User: How can a nanobody grip a site where prolines and aromatic rings lie among acidic side chains? The target is a MIP18 family-like domain-containing protein from Bacteroidales.

Target: MTQEEKTKIEEKIVDVLKTVYDPEIPVNIYDLGMIYKIDVDDKGNLDMDMTFTAPSCPAADFILEDVRTKVESVEGVKSANINLVFEPAWDQSMMSEEARVELGFE

Starting nanobody: QVQLQESGGGLVQAGGSLRLSCAASGYTSSAYYEGWYRQAPGKEREFVAAILRDGNTYYADSVKGRFTISRDNAKNTVYLQMNSLKPEDTAVYYCAALVKRDGYEHYWGQGTQVTVSS

A model of the two together, with the target as the first chain:
């Protein structure tokens, strides 16, 4: 797989992650800063690190299922390994500036 | 256009109950989710409860076991049944919906006041 092909796949992965939302903080999980790593190898294997906004996120199972289904649906993704990580701990500074404006946070 | 209108707020004694309603118009299918949020004076708005398109529900720890979110799709209305109310539940309650059109957009109601007296 060429580097150009990997970049296109990674862009599609970001696009689908922007369709996954956290009802507790009503912004898509990519703009929330919940995605720490996206790696696609030459064979199309996705290795991704993600977190939650709180250690006991009540929507965790919903978000994980939605993430897995959507990233596995991307053309060129052969398999997906999704790692839950809590270091560094998520905080509000990880949100994109656009997300903070959308929520009405200053 | 999408519009959300809350009702059912008011003054209630501690231990009492209220049911909030959020009547929605301007979308033809269930929202991706609907939710209730609240804001007490001098505090940031906080999550209370959400109901997803598939019917799964989620609650903040502070209300779990006392509050129930539900949806009547025929009336396009979302409810929040609030039982065992406490003075710390006093806030303006807002409903919100995430609606998929060409992209995803949040819509918010104007808010309804809930006051719980001791």

Reply: It has to cover the rings while leaving nearby polar groups with hydrogen-bond partners or water. Every structure and binding effect discussed here is computed, not measured. Numbering runs sequentially along each chain, without an antibody scheme.

User: The first step is L52F, Y58F and H106T. Binder Leu52 touches target Phe62, Tyr58 meets target Pro58 and Ala59, and His106 meets target Tyr21 and Pro26. Is the variant a poorer binder?

Reply: Yes, it is predicted to be far poorer. No reliable pose emerges, so contacts cannot explain why. The starting nanobody remains the working design.

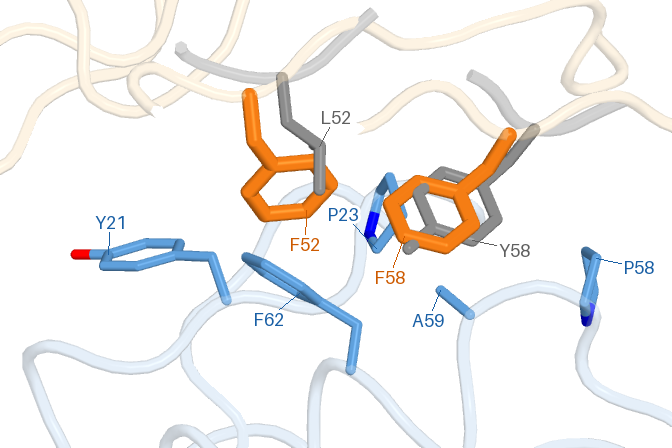
Y58F and L52F near target Pro58, Ala59 and Phe62, with old side chains gray, new ones orange and target residues blue. Each close-up shows one of several predicted models, with close polar atoms joined by dashes; the text follows the consensus of the predictions, so the two can differ.

User: Would L52F and H106T with L98I damage the interface? Binder Leu98, in CDR3, rests against target Tyr21.

Reply: No, binding is predicted to benefit, and this becomes the working design. Phe52 spans target Pro23 and Phe62, Ile98 stays on target Tyr21, and Thr106 hydrogen-bonds to the target's Pro26 backbone. Binder Tyr33 and Tyr104 also gain hydrogen bonds. A broader ring and a small hydroxyl-bearing side chain may improve the fit, though no substitution is isolated.

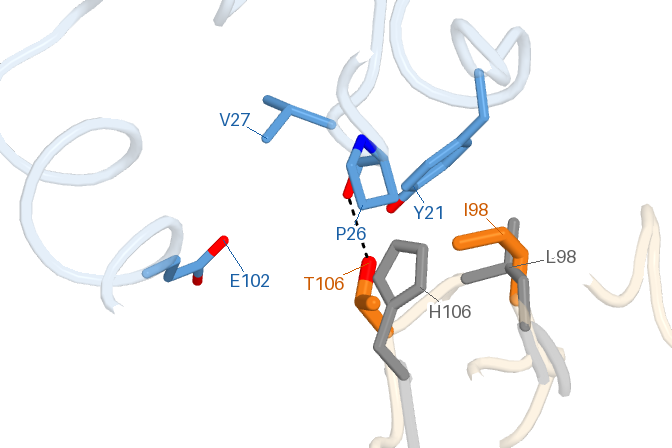
H106T and L98I beside target Tyr21 and Pro26.

User: Determine whether Y33K, I98L and Y104D retain the working design's binding. All three positions touch target Tyr21; Tyr33 also covers target Asp22, Pro23 and Pro26, and Tyr104 meets target Thr19.

Reply: Predicted binding falls far short, with no dependable pose. Trading two rings for charges probably strips packing from this target loop.

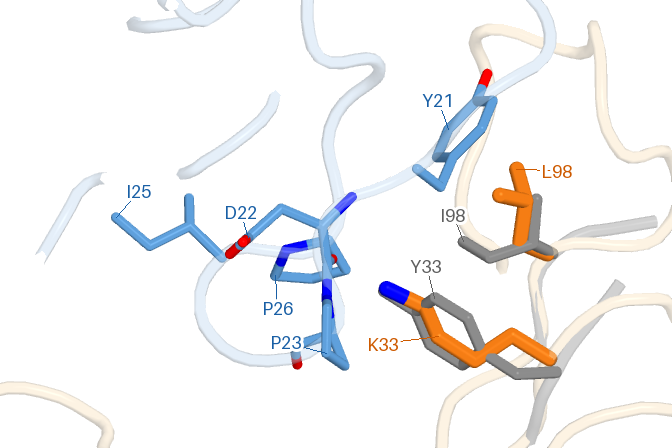
Y33K and I98L overlaid on the earlier pose, near target Tyr21, Asp22 and Pro23.

User: Are Y32H, Y59F and Y104W an improvement? Binder Tyr32 contacts target Val20, Tyr21 and Phe62 and hydrogen-bonds to target Asp66. Tyr59 grazes target Pro58, and Tyr104's backbone bonds to target Tyr21.

Reply: No, the prediction is a large step backward, without a trustworthy pose. Histidine may be too short to reach target Asp66.

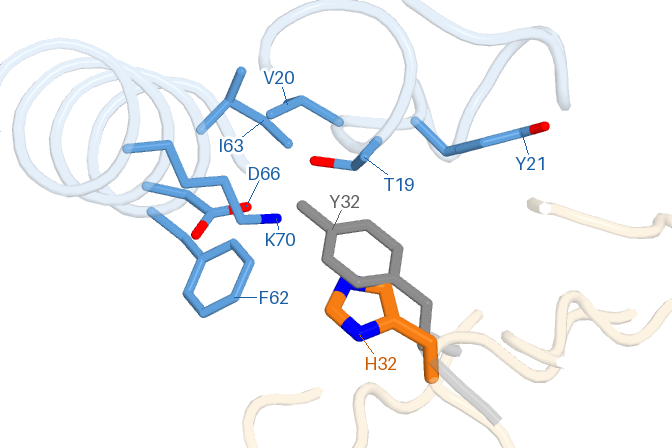
Y32H on the earlier pose, near target Val20, Tyr21 and Asp66.

User: Do Y58F, I98A and T106L make a poorer binder? Tyr58 lies on target Pro58 and Ala59, Ile98 on target Tyr21, and Thr106 on target Pro26.

Reply: Yes, a much poorer one is expected, and its placement is uncertain. Alanine offers less packing surface and the other substitutions remove hydroxyls, so several losses may combine.

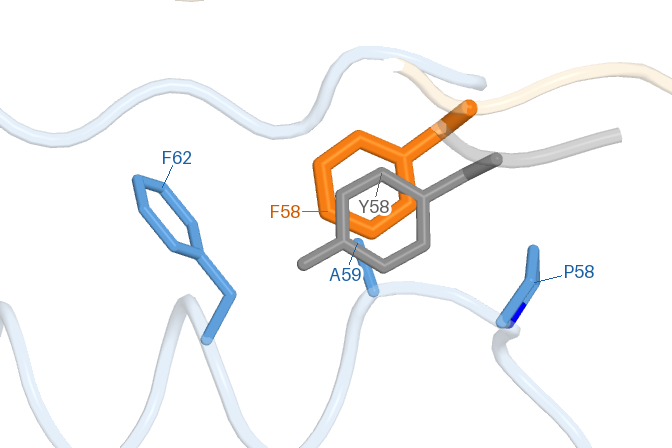
Y58F beside target Pro58, Ala59 and Phe62.

User: Would N56I, Y104W and T106L harm the interface? Binder Asn56 has no steady partner, Tyr104 lies against target Thr19 and Tyr21, and Thr106 bonds to target Pro26.

Reply: Yes, modelled binding suffers. Trp104 preserves tyrosine's contacts, and Ile56 finds no lasting ones. Leu106 still touches target Pro26 but loses the hydrogen bond, a plausible cause.

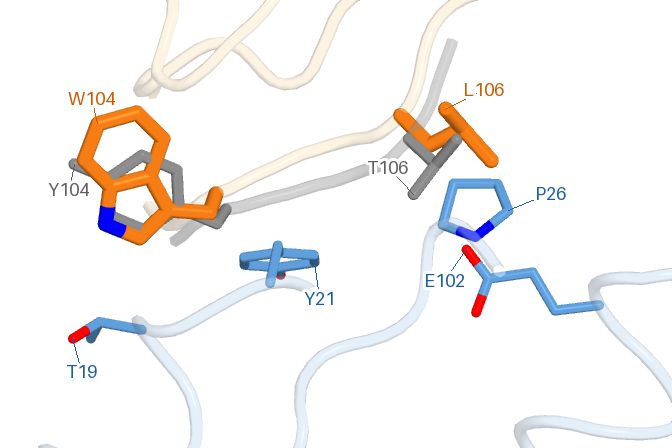
Y104W and T106L near target Thr19, Tyr21 and Pro26.

User: Do Y32A, D54S and Y58A match, exceed or trail the working design? Tyr32 bonds to target Asp66, Asp54 touches target Phe62, and Tyr58 covers target Pro58 and Ala59.

Reply: They trail far behind in predicted binding, with no convincing pose. Two alanines probably cannot fill the space the rings leave.

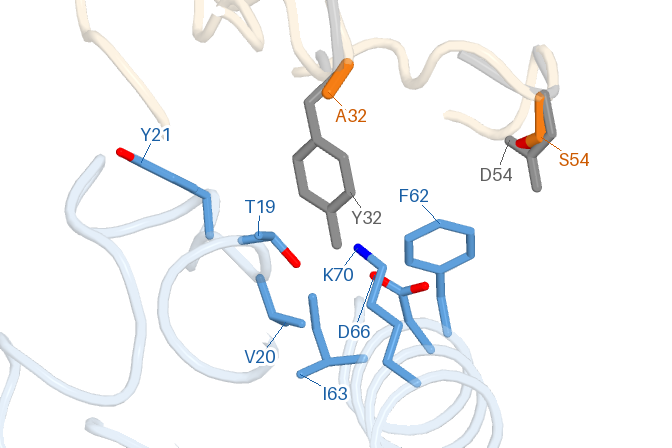
Y32A and D54S on the earlier pose, near target Tyr21, Phe62 and Asp66.

User: Is Y32G with Y58N and T106V an improvement? The outgoing residues contact target Asp66, Pro58 and Pro26, respectively, among others.

Reply: No, it is computed to be far worse, and the pose is unresolved. Valine mimics threonine's shape without its hydroxyl, which may compound the loss of two rings.

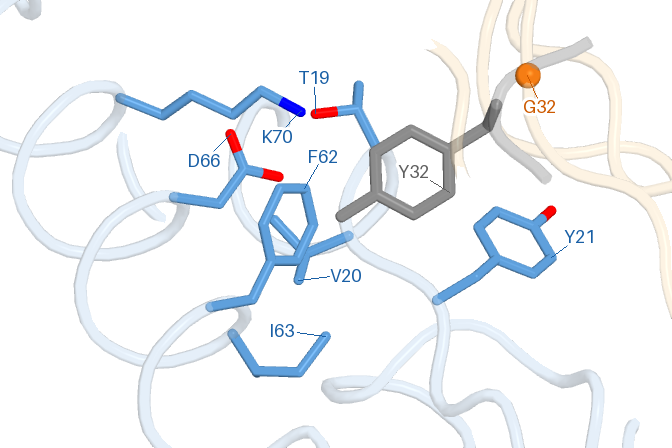
Y32G on the earlier pose, beside target Val20, Tyr21 and Asp66.

User: Is the N56I, Y58F and I98F variant a poorer binder? Asn56 lacks a stable contact, Tyr58 meets target Pro58 and Ala59, and Ile98 meets target Tyr21.

Reply: Yes, far poorer by prediction, with no clear placement. Phenylalanine at binder position 98 might crowd target Tyr21, but that is conjecture.

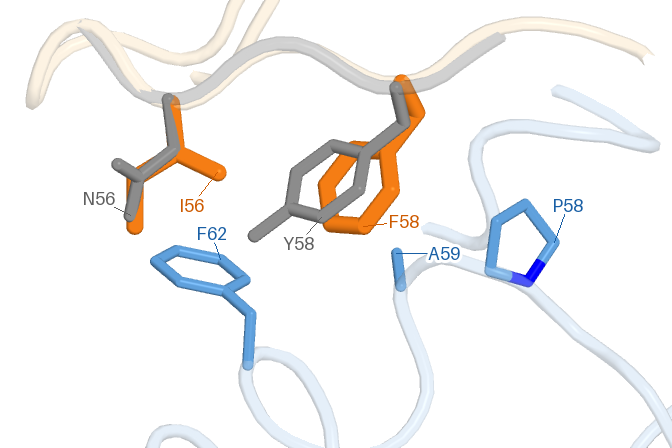
Y58F and N56I on the earlier pose, near target Pro58, Ala59 and Phe62.

User: Would Y33P, D54V and I98L damage the interface? Tyr33 hydrogen-bonds to the target's Asp22 backbone, while Asp54 and Ile98 touch target Phe62 and Tyr21, respectively.

Reply: Yes, binding is expected to suffer badly, and no credible pose appears. Proline removes both ring and hydroxyl and could distort CDR1.

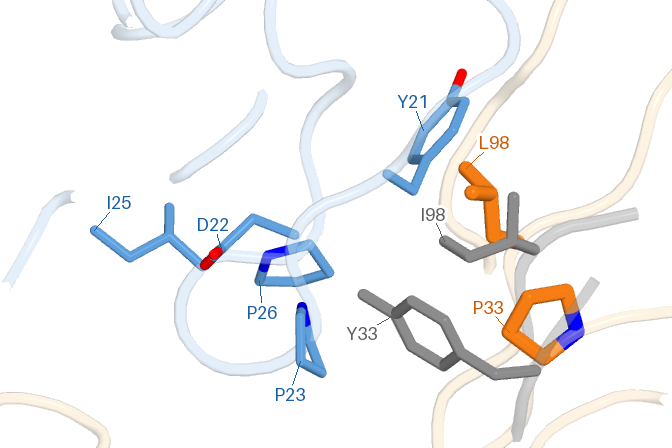
Y33P and I98L on the earlier pose, near target Tyr21, Asp22 and Pro23.

User: Determine how Y33P, I98D and Y104M compare with the working design. All three outgoing residues press against target Tyr21.

Reply: They fall far short in computed binding, with the pose in doubt. That target ring would lose two aromatic neighbors and face a carboxylate, which is probably costly to bury.

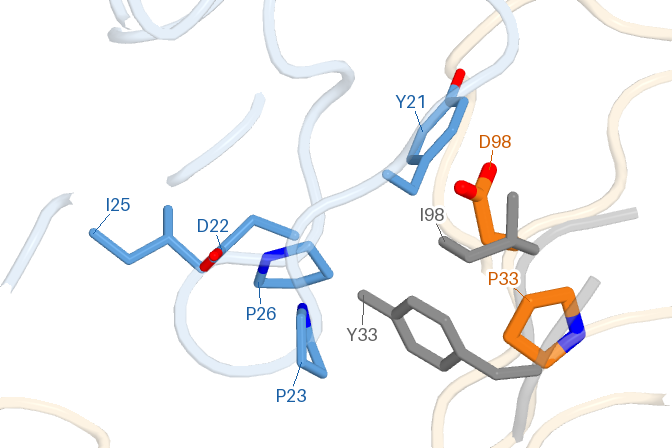
Y33P and I98D on the earlier pose, beside target Tyr21, Pro23 and Pro26.

User: Would Y32I, N56S and Y59W be an advance? Tyr32 bonds to target Asp66, Asn56 has no regular partner, and Tyr59 only brushes target Pro58.

Reply: No, a large setback is predicted, without a reliable pose. Isoleucine's side chain cannot replace the hydrogen bond, though the other substitutions may contribute.

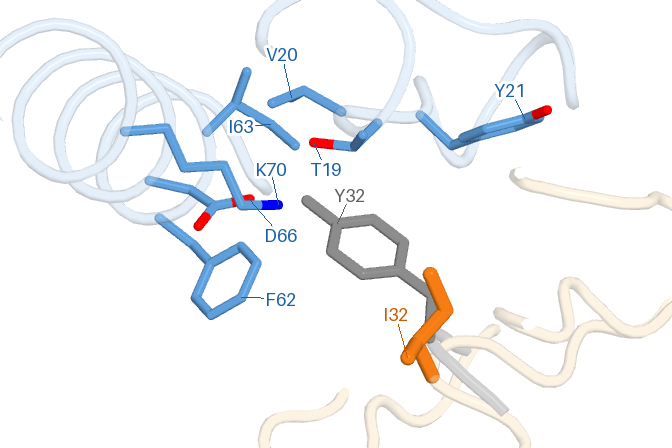
Y32I on the earlier pose, near target Tyr21, Phe62 and Asp66.

User: Does Y32I with A50F and Y58W give a poorer binder? Tyr32 has the same partners, Ala50 skims target Pro23, and Tyr58 covers target Pro58 and Ala59.

Reply: Yes, predicted binding is much weaker, and no firm pose emerges. Two enlarged CDR2 side chains may add crowding to the loss of binder Tyr32.

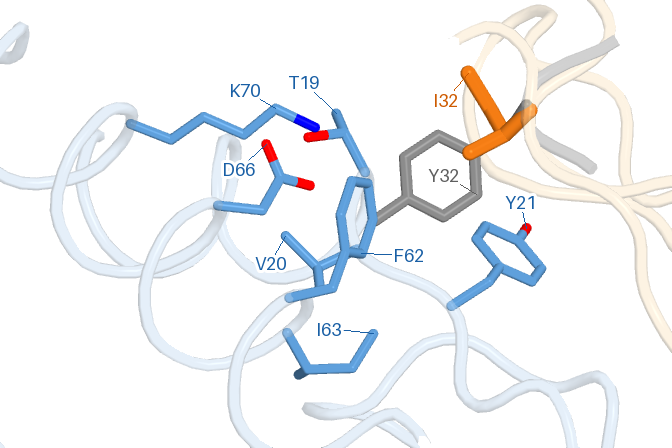
Y32I overlaid on the earlier pose, beside target Val20, Phe62 and Asp66.

User: Would D54E, Y104F and T106Q hurt the interface? Asp54 sits against target Phe62, Tyr104 against target Thr19 and Tyr21, and Thr106 against target Pro26.

Reply: Yes, modelled binding suffers greatly. Glutamine may be too long to reproduce threonine's hydrogen bond, but without a dependable pose the cause stays open.

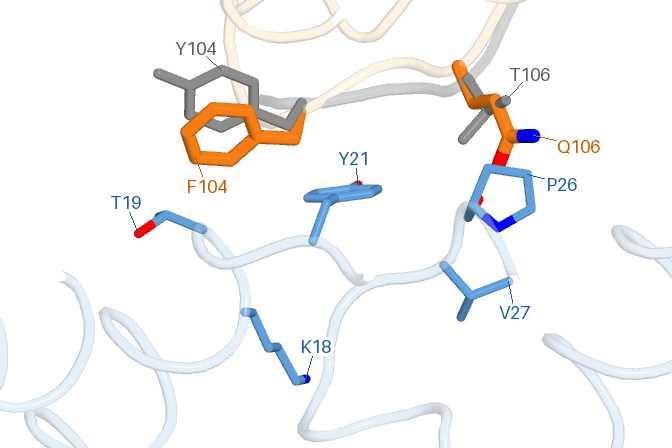
Y104F and T106Q on the earlier pose, near target Thr19, Tyr21 and Pro26.

User: Do Y33F, F52L and Y58F retain binding? Tyr33 bonds to the target's Asp22 backbone, Phe52 bridges target Pro23 and Phe62, and Tyr58 meets target Pro58 and Ala59.

Reply: Predicted binding falls short. Phe33 keeps the packing but loses the hydrogen bond, Leu52 no longer reaches target Pro23, and Phe58 keeps both partners. The first two changes therefore seem the likelier causes.

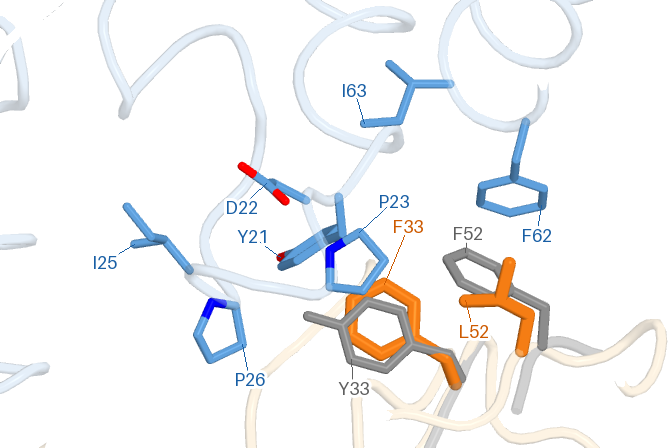
Y33F and F52L near target Asp22, Pro23 and Phe62.

User: Are Y32F, Y33K and Y58K an improvement? The first two tyrosines bond to target Asp66 and Asp22, and the third rests on target Pro58 and Ala59.

Reply: No, the prediction is far worse, with no settled pose. Phenylalanine lacks the hydroxyl, and lysines probably replace ring packing poorly, even on an acidic target.

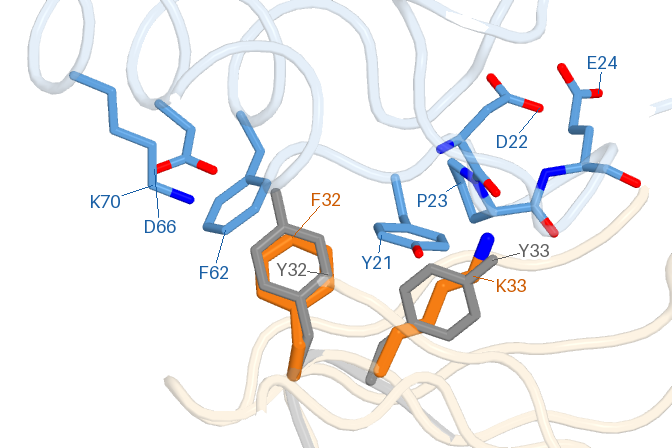
Y32F and Y33K on the earlier pose, near target Asp22, Pro23 and Asp66.

User: Is the F52M, I98P and T106P variant a poorer binder? Phe52 touches target Pro23 and Phe62, Ile98 target Tyr21, and Thr106 target Pro26.

Reply: Yes, it is computed to be far poorer and cannot be placed reliably. Two prolines may disrupt the CDR3 backbone.

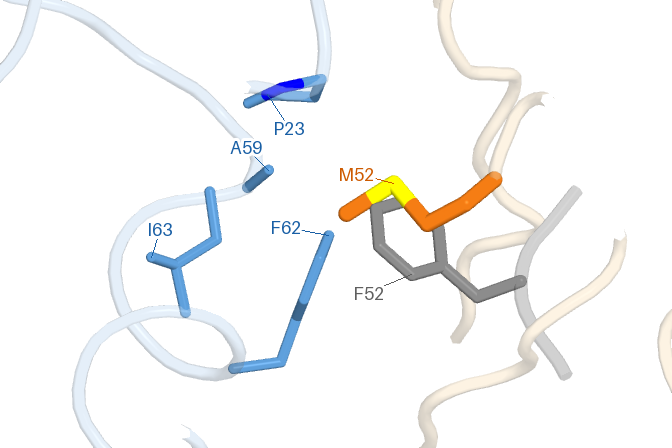
F52M beside target Pro23, Phe62 and Ile63.

User: Would R53W, Y58F and K100Y damage the interface? Binder Arg53 and Lys100 make no consistent target contact, while Tyr58 covers target Pro58 and Ala59.

Reply: No, binding is predicted to benefit greatly, and this becomes the working design. Binder Trp53, Phe58 and Asn56 all gain contact with target Phe62, while Tyr100 has no steady partner. Enclosing that ring plausibly explains the gain. Y58F also appears in losing variants, and no substitution can take sole credit.

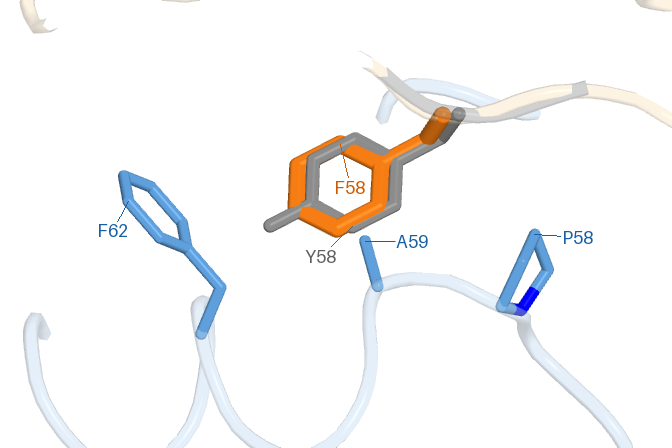
Y58F near target Pro58, Ala59 and Phe62.

User: Determine whether Y32R, D54N and Y104W retain this working design's binding. Tyr32 contacts target Val20, Tyr21 and Asp66, Asp54 target Phe62, and Tyr104 target Thr19 and Tyr21.

Reply: Expected binding falls far short, without a trustworthy pose. Arginine could in principle pair with target Asp66, but may fit poorly where tyrosine's ring sits.

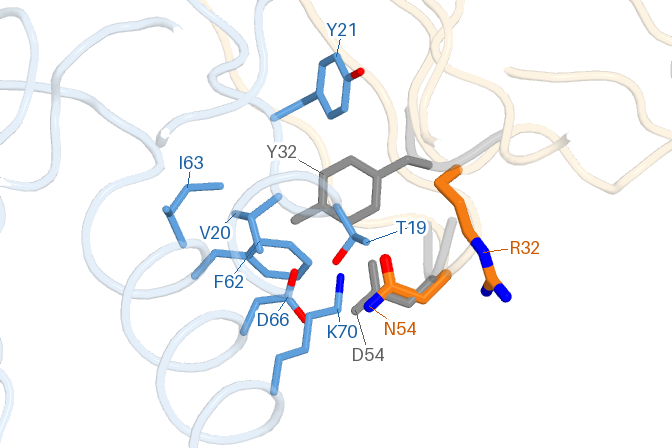
Y32R and D54N on the earlier pose, near target Tyr21, Phe62 and Asp66.

User: Which design is best overall?

Reply: The one carrying L52F, R53W, Y58F, L98I, K100Y and H106T. It is predicted to bind far better than the start, with a confidently modelled interface.

Final nanobody: QVQLQESGGGLVQAGGSLRLSCAASGYTSSAYYEGWYRQAPGKEREFVAAIFWDGNTFYADSVKGRFTISRDNAKNTVYLQMNSLKPEDTAVYYCAAIVYRDGYETYWGQGTQVTVSS

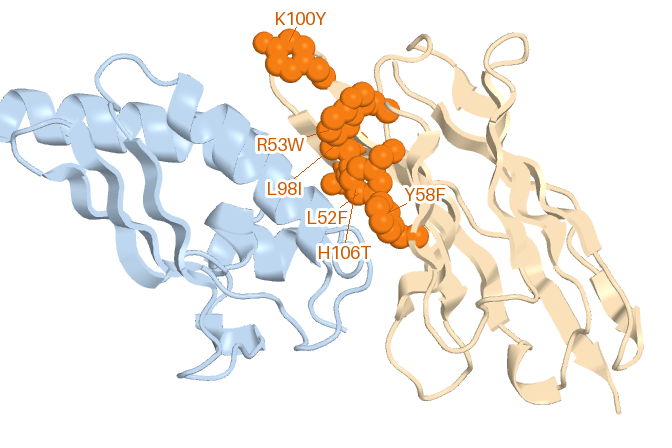
The whole final complex, with the target pale blue, the binder pale orange and side chains changed from the start as orange spheres.

User: What does this target want from a binder?

Reply: The predictions favor ring packing secured by hydrogen bonds. Binder positions 32 and 33 suit tyrosine, which bonds to target Asp66 and the Asp22 backbone. Target Tyr21 suits an aliphatic residue at binder position 98 and an aromatic one at 104, while threonine at 106 reaches the target's Pro26 backbone. Framework Tyr37, Phe47 and Trp108, never varied, cover the target loop from Pro23 to Pro26. Around target Phe62, the predictions favor aromatics at binder positions 52, 53 and 58.

They disfavor combinations that replace binder Tyr32 or Tyr33, remove Thr106's hydroxyl, or introduce charges or prolines at packing positions. Because every step combines substitutions, these individual preferences remain inferences.